User: The target is a septum formation initiator subfamily protein from Actinomycetes.

Target sequence: MVDRADLEAVARQLGREPRGVLEISYRCADGQPGVVKTAPKLPDGTPFPTLYYLTHPVLTAAASRLETTGVMREMTERLRQDPDLAAKYRRAHESYLAERDAIESLGTTYSAGGMPDRVKCLHVLIAHSLAKGPGMNPLGDEALALLSGEPGIAEVLRWP

Starting minibinder: QKLTDAQLRFQYSEYLEILDFAAQEVVENGYSPGSIKKFEKEMEKIGKELDPETLEQFVEKFIKFFLDEDEDEFLRKLLREILRKLLRR

Structure prediction before any mutation:
């Protein structure tokens, strides 16, 4: 399953013991884990809707900076104005939810990160795009493109 | 110490997603007493893991990023009430 060295690397990235890690879904160019796949329920039974969790500190810091710019509000508004984007984003939501439900259903029809109607968390969308590749999550793909000029990104990100 | 938004988001993103799930269940279940109690339970669990200053920052960032000013007024007020009770320890 997940290599002990990778779990130790994720623990260092998070600053604590990781919970519910099923696999490394994206490995950064520096060889470090970038995204982990997480169980829908944590070991204590707590529901955890995030399927793909962004762990690399360069990526998480860049995503967090992007979240402070107002881009998530602008993306949410574009979903209301652009039916092609909204349709693609809904397909991303459905794929995300189907993958999570295949592991264990949480009894809900929503996925994560605000999908399908809002953008609440770029970390979730970026992790989804990194795990599944370009073309799956249009707003995760857009967020990754926006990160390309950030400090340290070229050393860790191979995108697309 | 006071954390930036980015630092708090990075260090506590797991808790933010857990609480958001519980908040969405309150909305989907029509604000039922049971769903509200589950939300309170999750917030109390999180509160045991955080010192008071970090807990205040966590709640304010959750409100800022995850709750709508108009549509989620009940949850905003509930969360601040829970915070006040937790800080009285």

Advisor: All structures and binding effects here are computed predictions, not laboratory measurements.

User: Characterise the binding outcome of the binder mutations Ala6 to Leu and Glu14 to Leu.

Advisor: Predicted binding is impaired. On the binder's first helix, Leu6 gains packing against target Ala61, Ser64 and Arg65. Leu14 still meets target Phe48 but cannot replace the glutamate's salt bridges to Arg16 and Arg19, probably the greater loss.

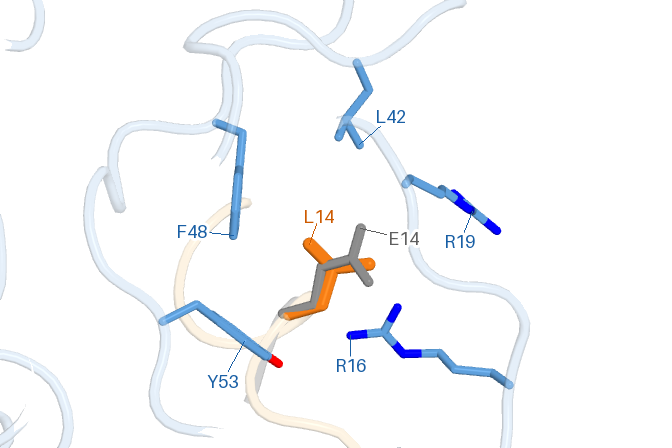
Glu14 to Leu near target Arg16, Arg19 and Phe48, with the old side chain gray, the new orange and the target blue. Only one of the repeated predictions is pictured each time, with dashes for its possible hydrogen bonds; the description keeps to bonds found in a majority of the models.

User: Should I prioritize Asp5 to Val with Asp20 to Glu?

Advisor: No, predicted binding falls. Position 5 only grazes the target either way. Binder Glu20 hydrogen-bonds to target Tyr110 but loses aspartate's salt bridge to Lys120, so side-chain length may matter alongside charge.

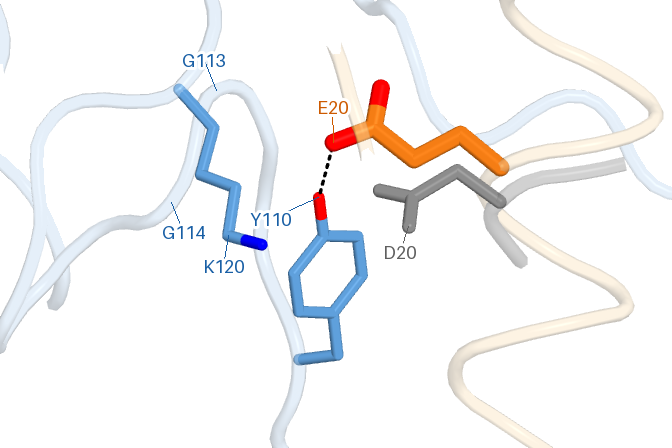
Asp20 to Glu near target Tyr110 and Lys120.

User: Should I expect Ile18 to Gly with Glu42 to Tyr to change binding?

Advisor: Expect it to stay about the same, so the baseline stands. Glycine gives up packing on target Thr46 and Phe48, while Tyr42, on the binder's second helix, settles against Thr46 and may compensate.

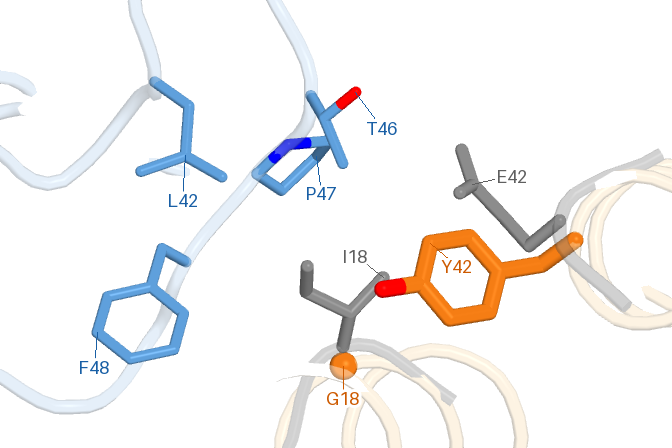
Ile18 to Gly and Glu42 to Tyr near target Thr46 and Phe48.

User: Characterise Asp20 to Glu with Gln24 to Thr.

Advisor: Predicted binding is severely impaired. No reliable bound arrangement emerges. The original residues engage target Lys120 and Tyr110, respectively, and disturbing both anchors may be too much.

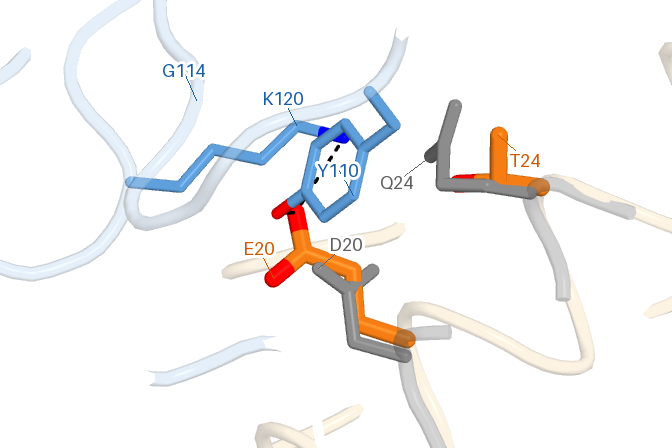
Asp20 to Glu and Gln24 to Thr near target Tyr110 and Lys120.

User: Should I prioritize Phe21 to Val with Lys45 to Glu?

Advisor: No, predicted binding drops sharply, and the binder's placement becomes uncertain. Valine probably cannot fill phenylalanine's space among target Pro47, Pro49, Leu106 and Thr108. Binder Lys45 pairs with target Asp44, which glutamate could repel. Either mutation might be responsible.

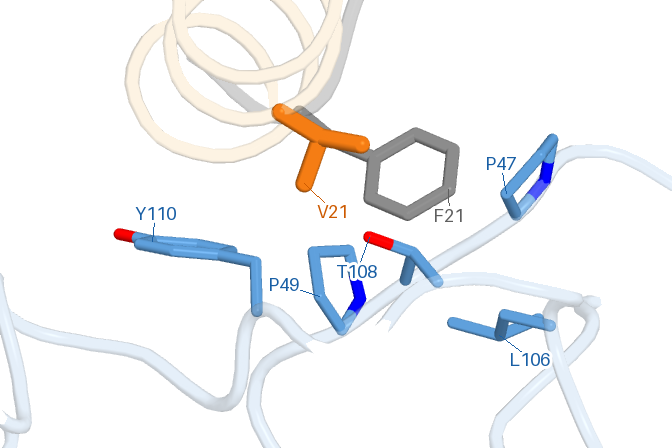
Phe21 to Val near target Pro47, Pro49, Leu106 and Thr108.

User: Would Glu17 to Gln with Gln24 to Glu leave binding intact?

Advisor: It is predicted to improve greatly, and this mutant becomes the baseline. Binder Glu24 keeps the packing on target Tyr110 and adds a salt bridge to Lys120. Gln17 trades packing on target Phe48 for light contacts, including Pro49, Thr50 and Val124, where a neutral group may be easier to bury.

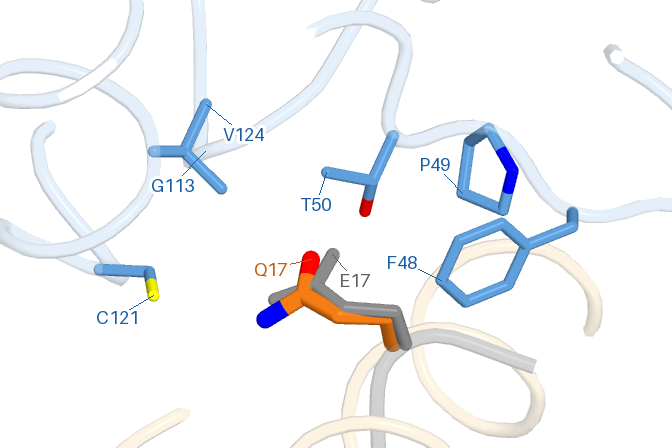
Glu17 to Gln near target Phe48, Pro49, Thr50 and Val124.

User: Characterise Gln17 to Lys with Glu28 to Asp.

Advisor: Predicted binding is much weaker. Binder Lys17 lies against target Phe48, Thr50 and Tyr53, returning a charge to that site. The shorter Asp28 loses hydrogen bonds to target Thr108 and Thr109, and binder Lys45 releases target Asp44 and Thr46.

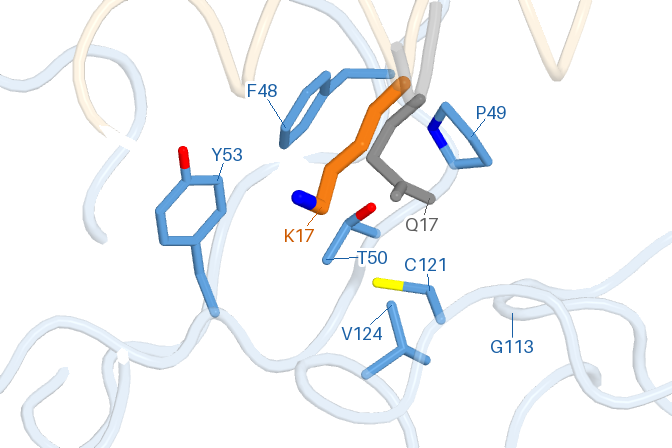
Gln17 to Lys near target Phe48, Thr50 and Tyr53.

User: Is Phe21 to Ser with Lys38 to Trp worth prioritizing?

Advisor: No, predicted binding falls. Binder Ser21 retains target Pro49 and hydrogen-bonds to Tyr110, but loses Pro47, Leu106 and Thr108. Trp38 reaches target Pro47 from the second helix, apparently too little to replace the phenyl ring.

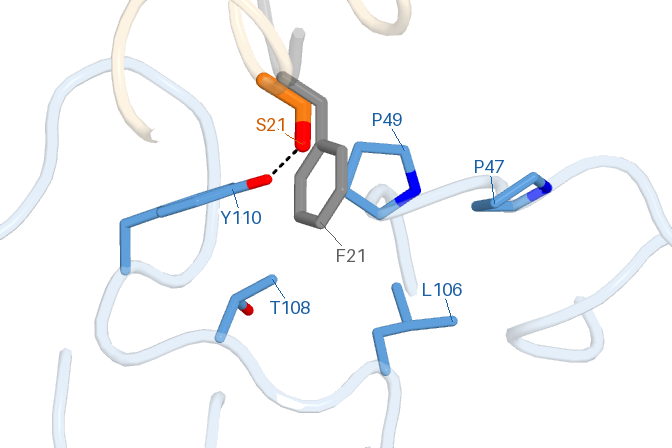
Phe21 to Ser near target Pro47, Pro49, Leu106 and Tyr110.

User: Should I expect Arg9 to Asn with Leu67 to Asp to change binding?

Advisor: Yes, for the worse, according to the prediction. Asn9 loses arginine's salt bridge to target Glu67 and hydrogen bond to the Lys120 backbone, with nothing lasting in return. In a binder loop, Asp67 drops leucine's faint contact with target Arg118.

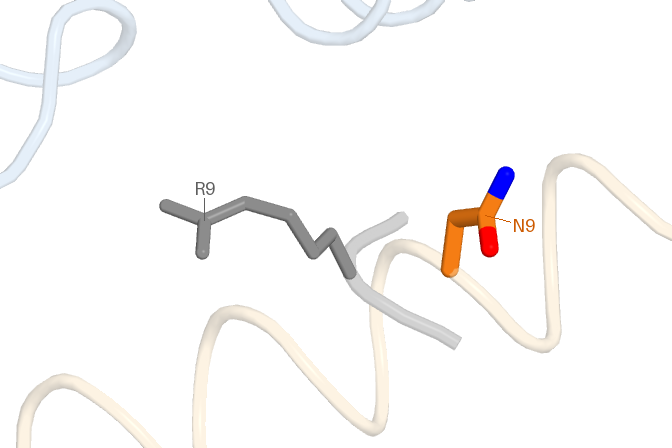
Arg9 to Asn, with the old binder overlaid on the new pose and no target residue near enough to draw.

User: Characterise Phe10 to Arg with Phe66 to Tyr.

Advisor: Predicted binding improves, making this the baseline. Phe10 rests on target Thr60; arginine, long and polar-tipped, hydrogen-bonds to it and also packs along Pro57 and Ala61. On the binder's third helix, Tyr66 keeps target Lys120 and adds a hydrogen bond to Arg118 involving backbone. Both may contribute.

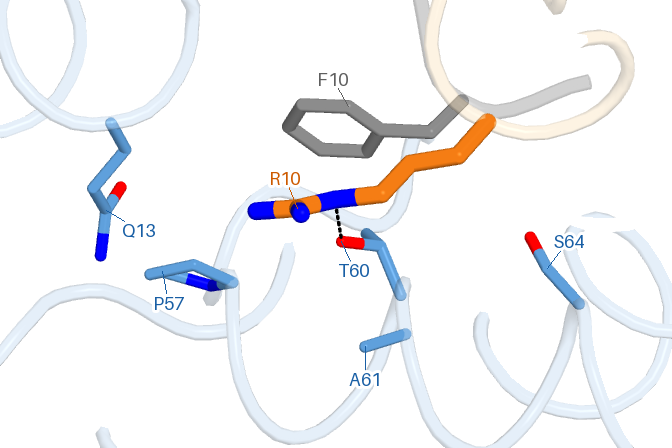
Phe10 to Arg near target Pro57, Thr60 and Ala61.

User: Should I prioritize Asp20 to Val with Asp68 to Gln?

Advisor: No, predicted binding falls steeply. Valine cannot reproduce aspartate's hydrogen bond to target Tyr110 or salt bridge to Lys120, the likely cause. Binder loop residue Gln68 exchanges a slight touch on target Arg118 for a hydrogen bond to Arg73.

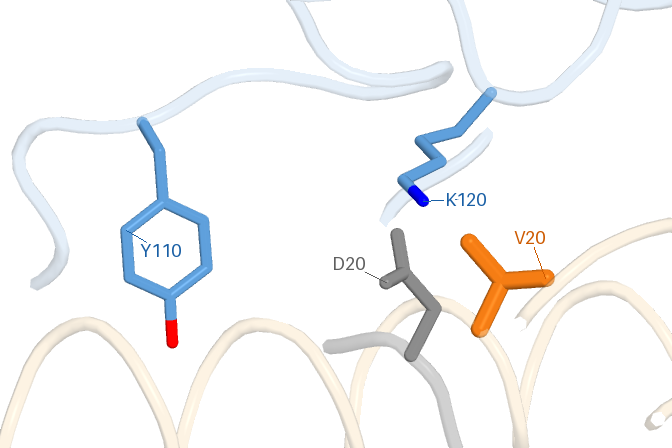
Asp20 to Val near target Tyr110 and Lys120.

User: Would Glu25 to Met with Phe65 to Tyr change binding?

Advisor: Yes, for the better in the prediction, and both are carried forward. Glu25 only brushes target Leu106, whereas methionine packs against Thr108, perhaps extending the nonpolar patch around binder Phe21. Tyr65 adds only glancing contacts with target Thr68, Arg118 and Lys120.

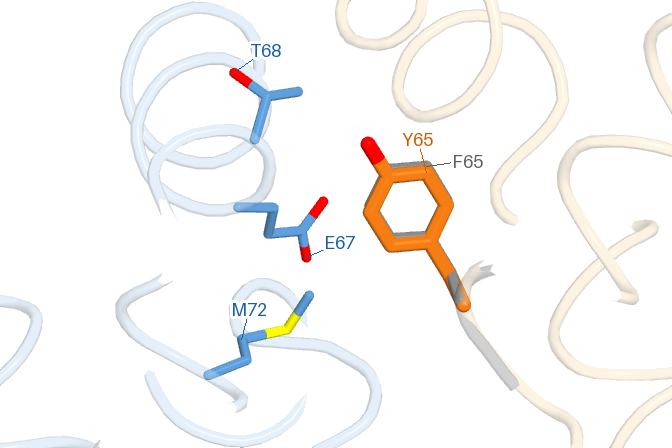
Phe65 to Tyr near target Glu67, Thr68 and Met72.

User: Characterise Arg9 to Leu with Ile18 to Leu.

Advisor: Predicted binding improves, giving a new baseline. Leu9 surrenders the salt bridge to target Glu67 and merely skims that region, while Leu18 keeps target Phe48 but loses Thr46. Those contacts don't explain the gain, though binder Gln17, Asp20 and Met25 add packing on target Cys121, Lys120 and Tyr110, respectively.

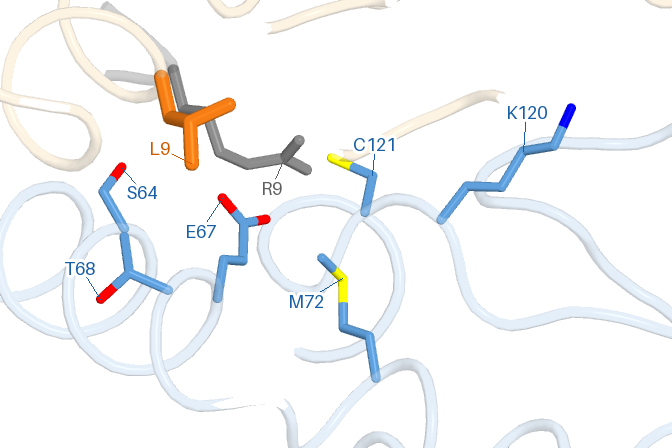
Arg9 to Leu near target Ser64, Glu67 and Thr68.

User: Should I prioritize Ser13 to Asn with Ala22 to Gln?

Advisor: No, predicted binding is far weaker. Asn13 loses serine's light contacts with target Tyr53 and His123, and Gln22 just reaches target Pro47. The binder shifts, taking its Arg10 off target Pro57. Larger side chains may disturb the helix's seating.

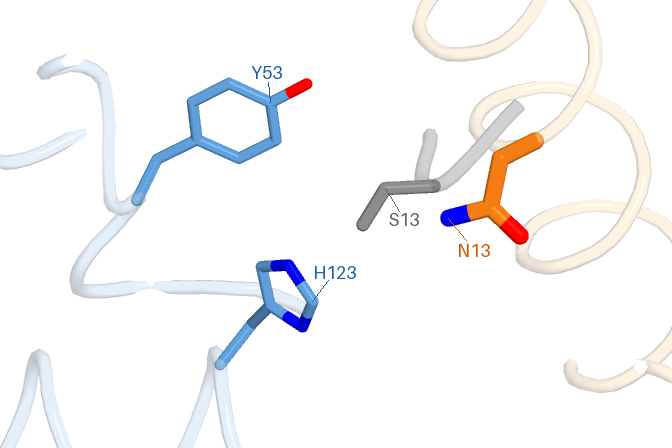
Ser13 to Asn near target Tyr53 and His123.

User: Should I expect Val59 to Ala with Lys77 to Arg to leave binding intact?

Advisor: Yes, predicted binding is about the same, and the baseline stays. These positions, on the binder's third and fourth helices, make no lasting target contact before or after.

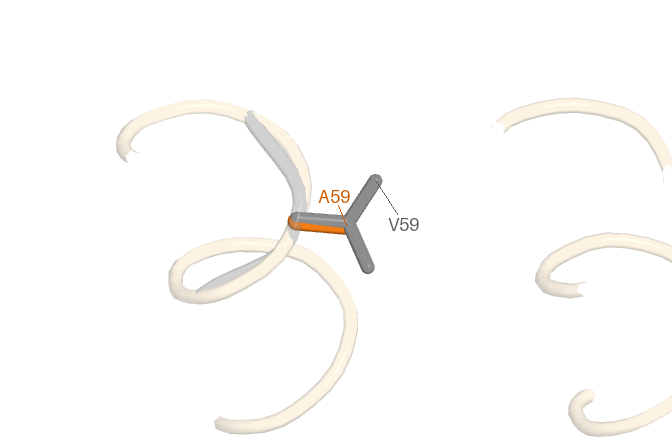
Val59 to Ala, with no target residue near enough to draw.

User: Characterise Leu9 to Gln with Asp72 to Ser.

Advisor: Predicted binding is strongly impaired. Binder Gln9 packs on target His123, which leucine only grazes, but Ser72 removes a binder loop's salt bridge to target Arg118. Binder Arg10 also loses target Pro57. The missing charge pair is a plausible cause, though untested alone.

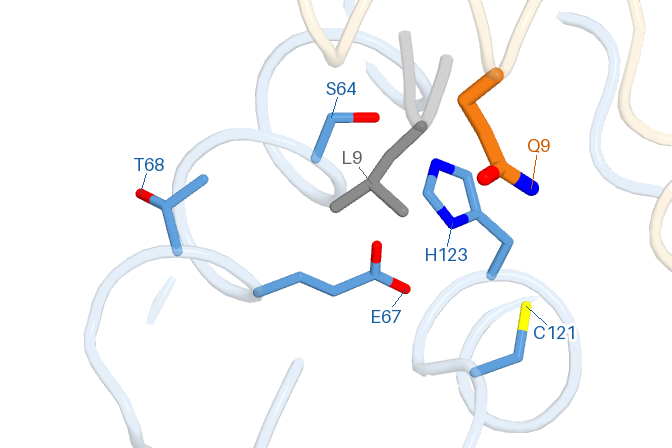
Leu9 to Gln near target Glu67, Thr68 and His123.

User: Which design is best overall?

Advisor: The baseline carrying Leu9, Arg10, Gln17, Leu18, Glu24, Met25, Tyr65 and Tyr66. It is predicted to bind far better than the start, with a confidently modelled interface.

Its sequence: QKLTDAQLLRQYSEYLQLLDFAAEMVVENGYSPGSIKKFEKEMEKIGKELDPETLEQFVEKFIKYYLDEDEDEFLRKLLREILRKLLRR

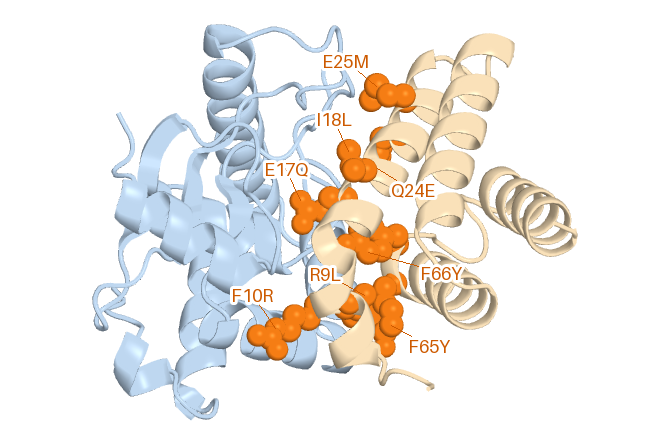
The whole complex, with the target pale blue, the binder pale orange and side chains differing from the start as orange spheres.

User: What does this target want from a binder?

Advisor: Mutations come in pairs, so individual preferences are inferences. The predictions favor a first helix with a large aromatic at 21 against target Pro47, Pro49 and Leu106, supported by nonpolar Leu18 and Met25. They favor acids facing the target's basic residues: Glu14 for Arg16 and Arg19, Asp20 and Glu24 for Lys120, and the loop's Asp72 for Arg118.

Binder Arg10 reaches target Pro57 and Thr60, neutral Gln17 suits Thr50, and Glu28 spans to Thr108 and Thr109. Binder Tyr65 and Tyr66 add packing on target Thr68 and Lys120, respectively.

The predictions argue against removing those acids, shrinking binder positions 21 or 28, lengthening Asp20, placing a charge at 17 or an amide at 9, and enlarging 13 and 22 together.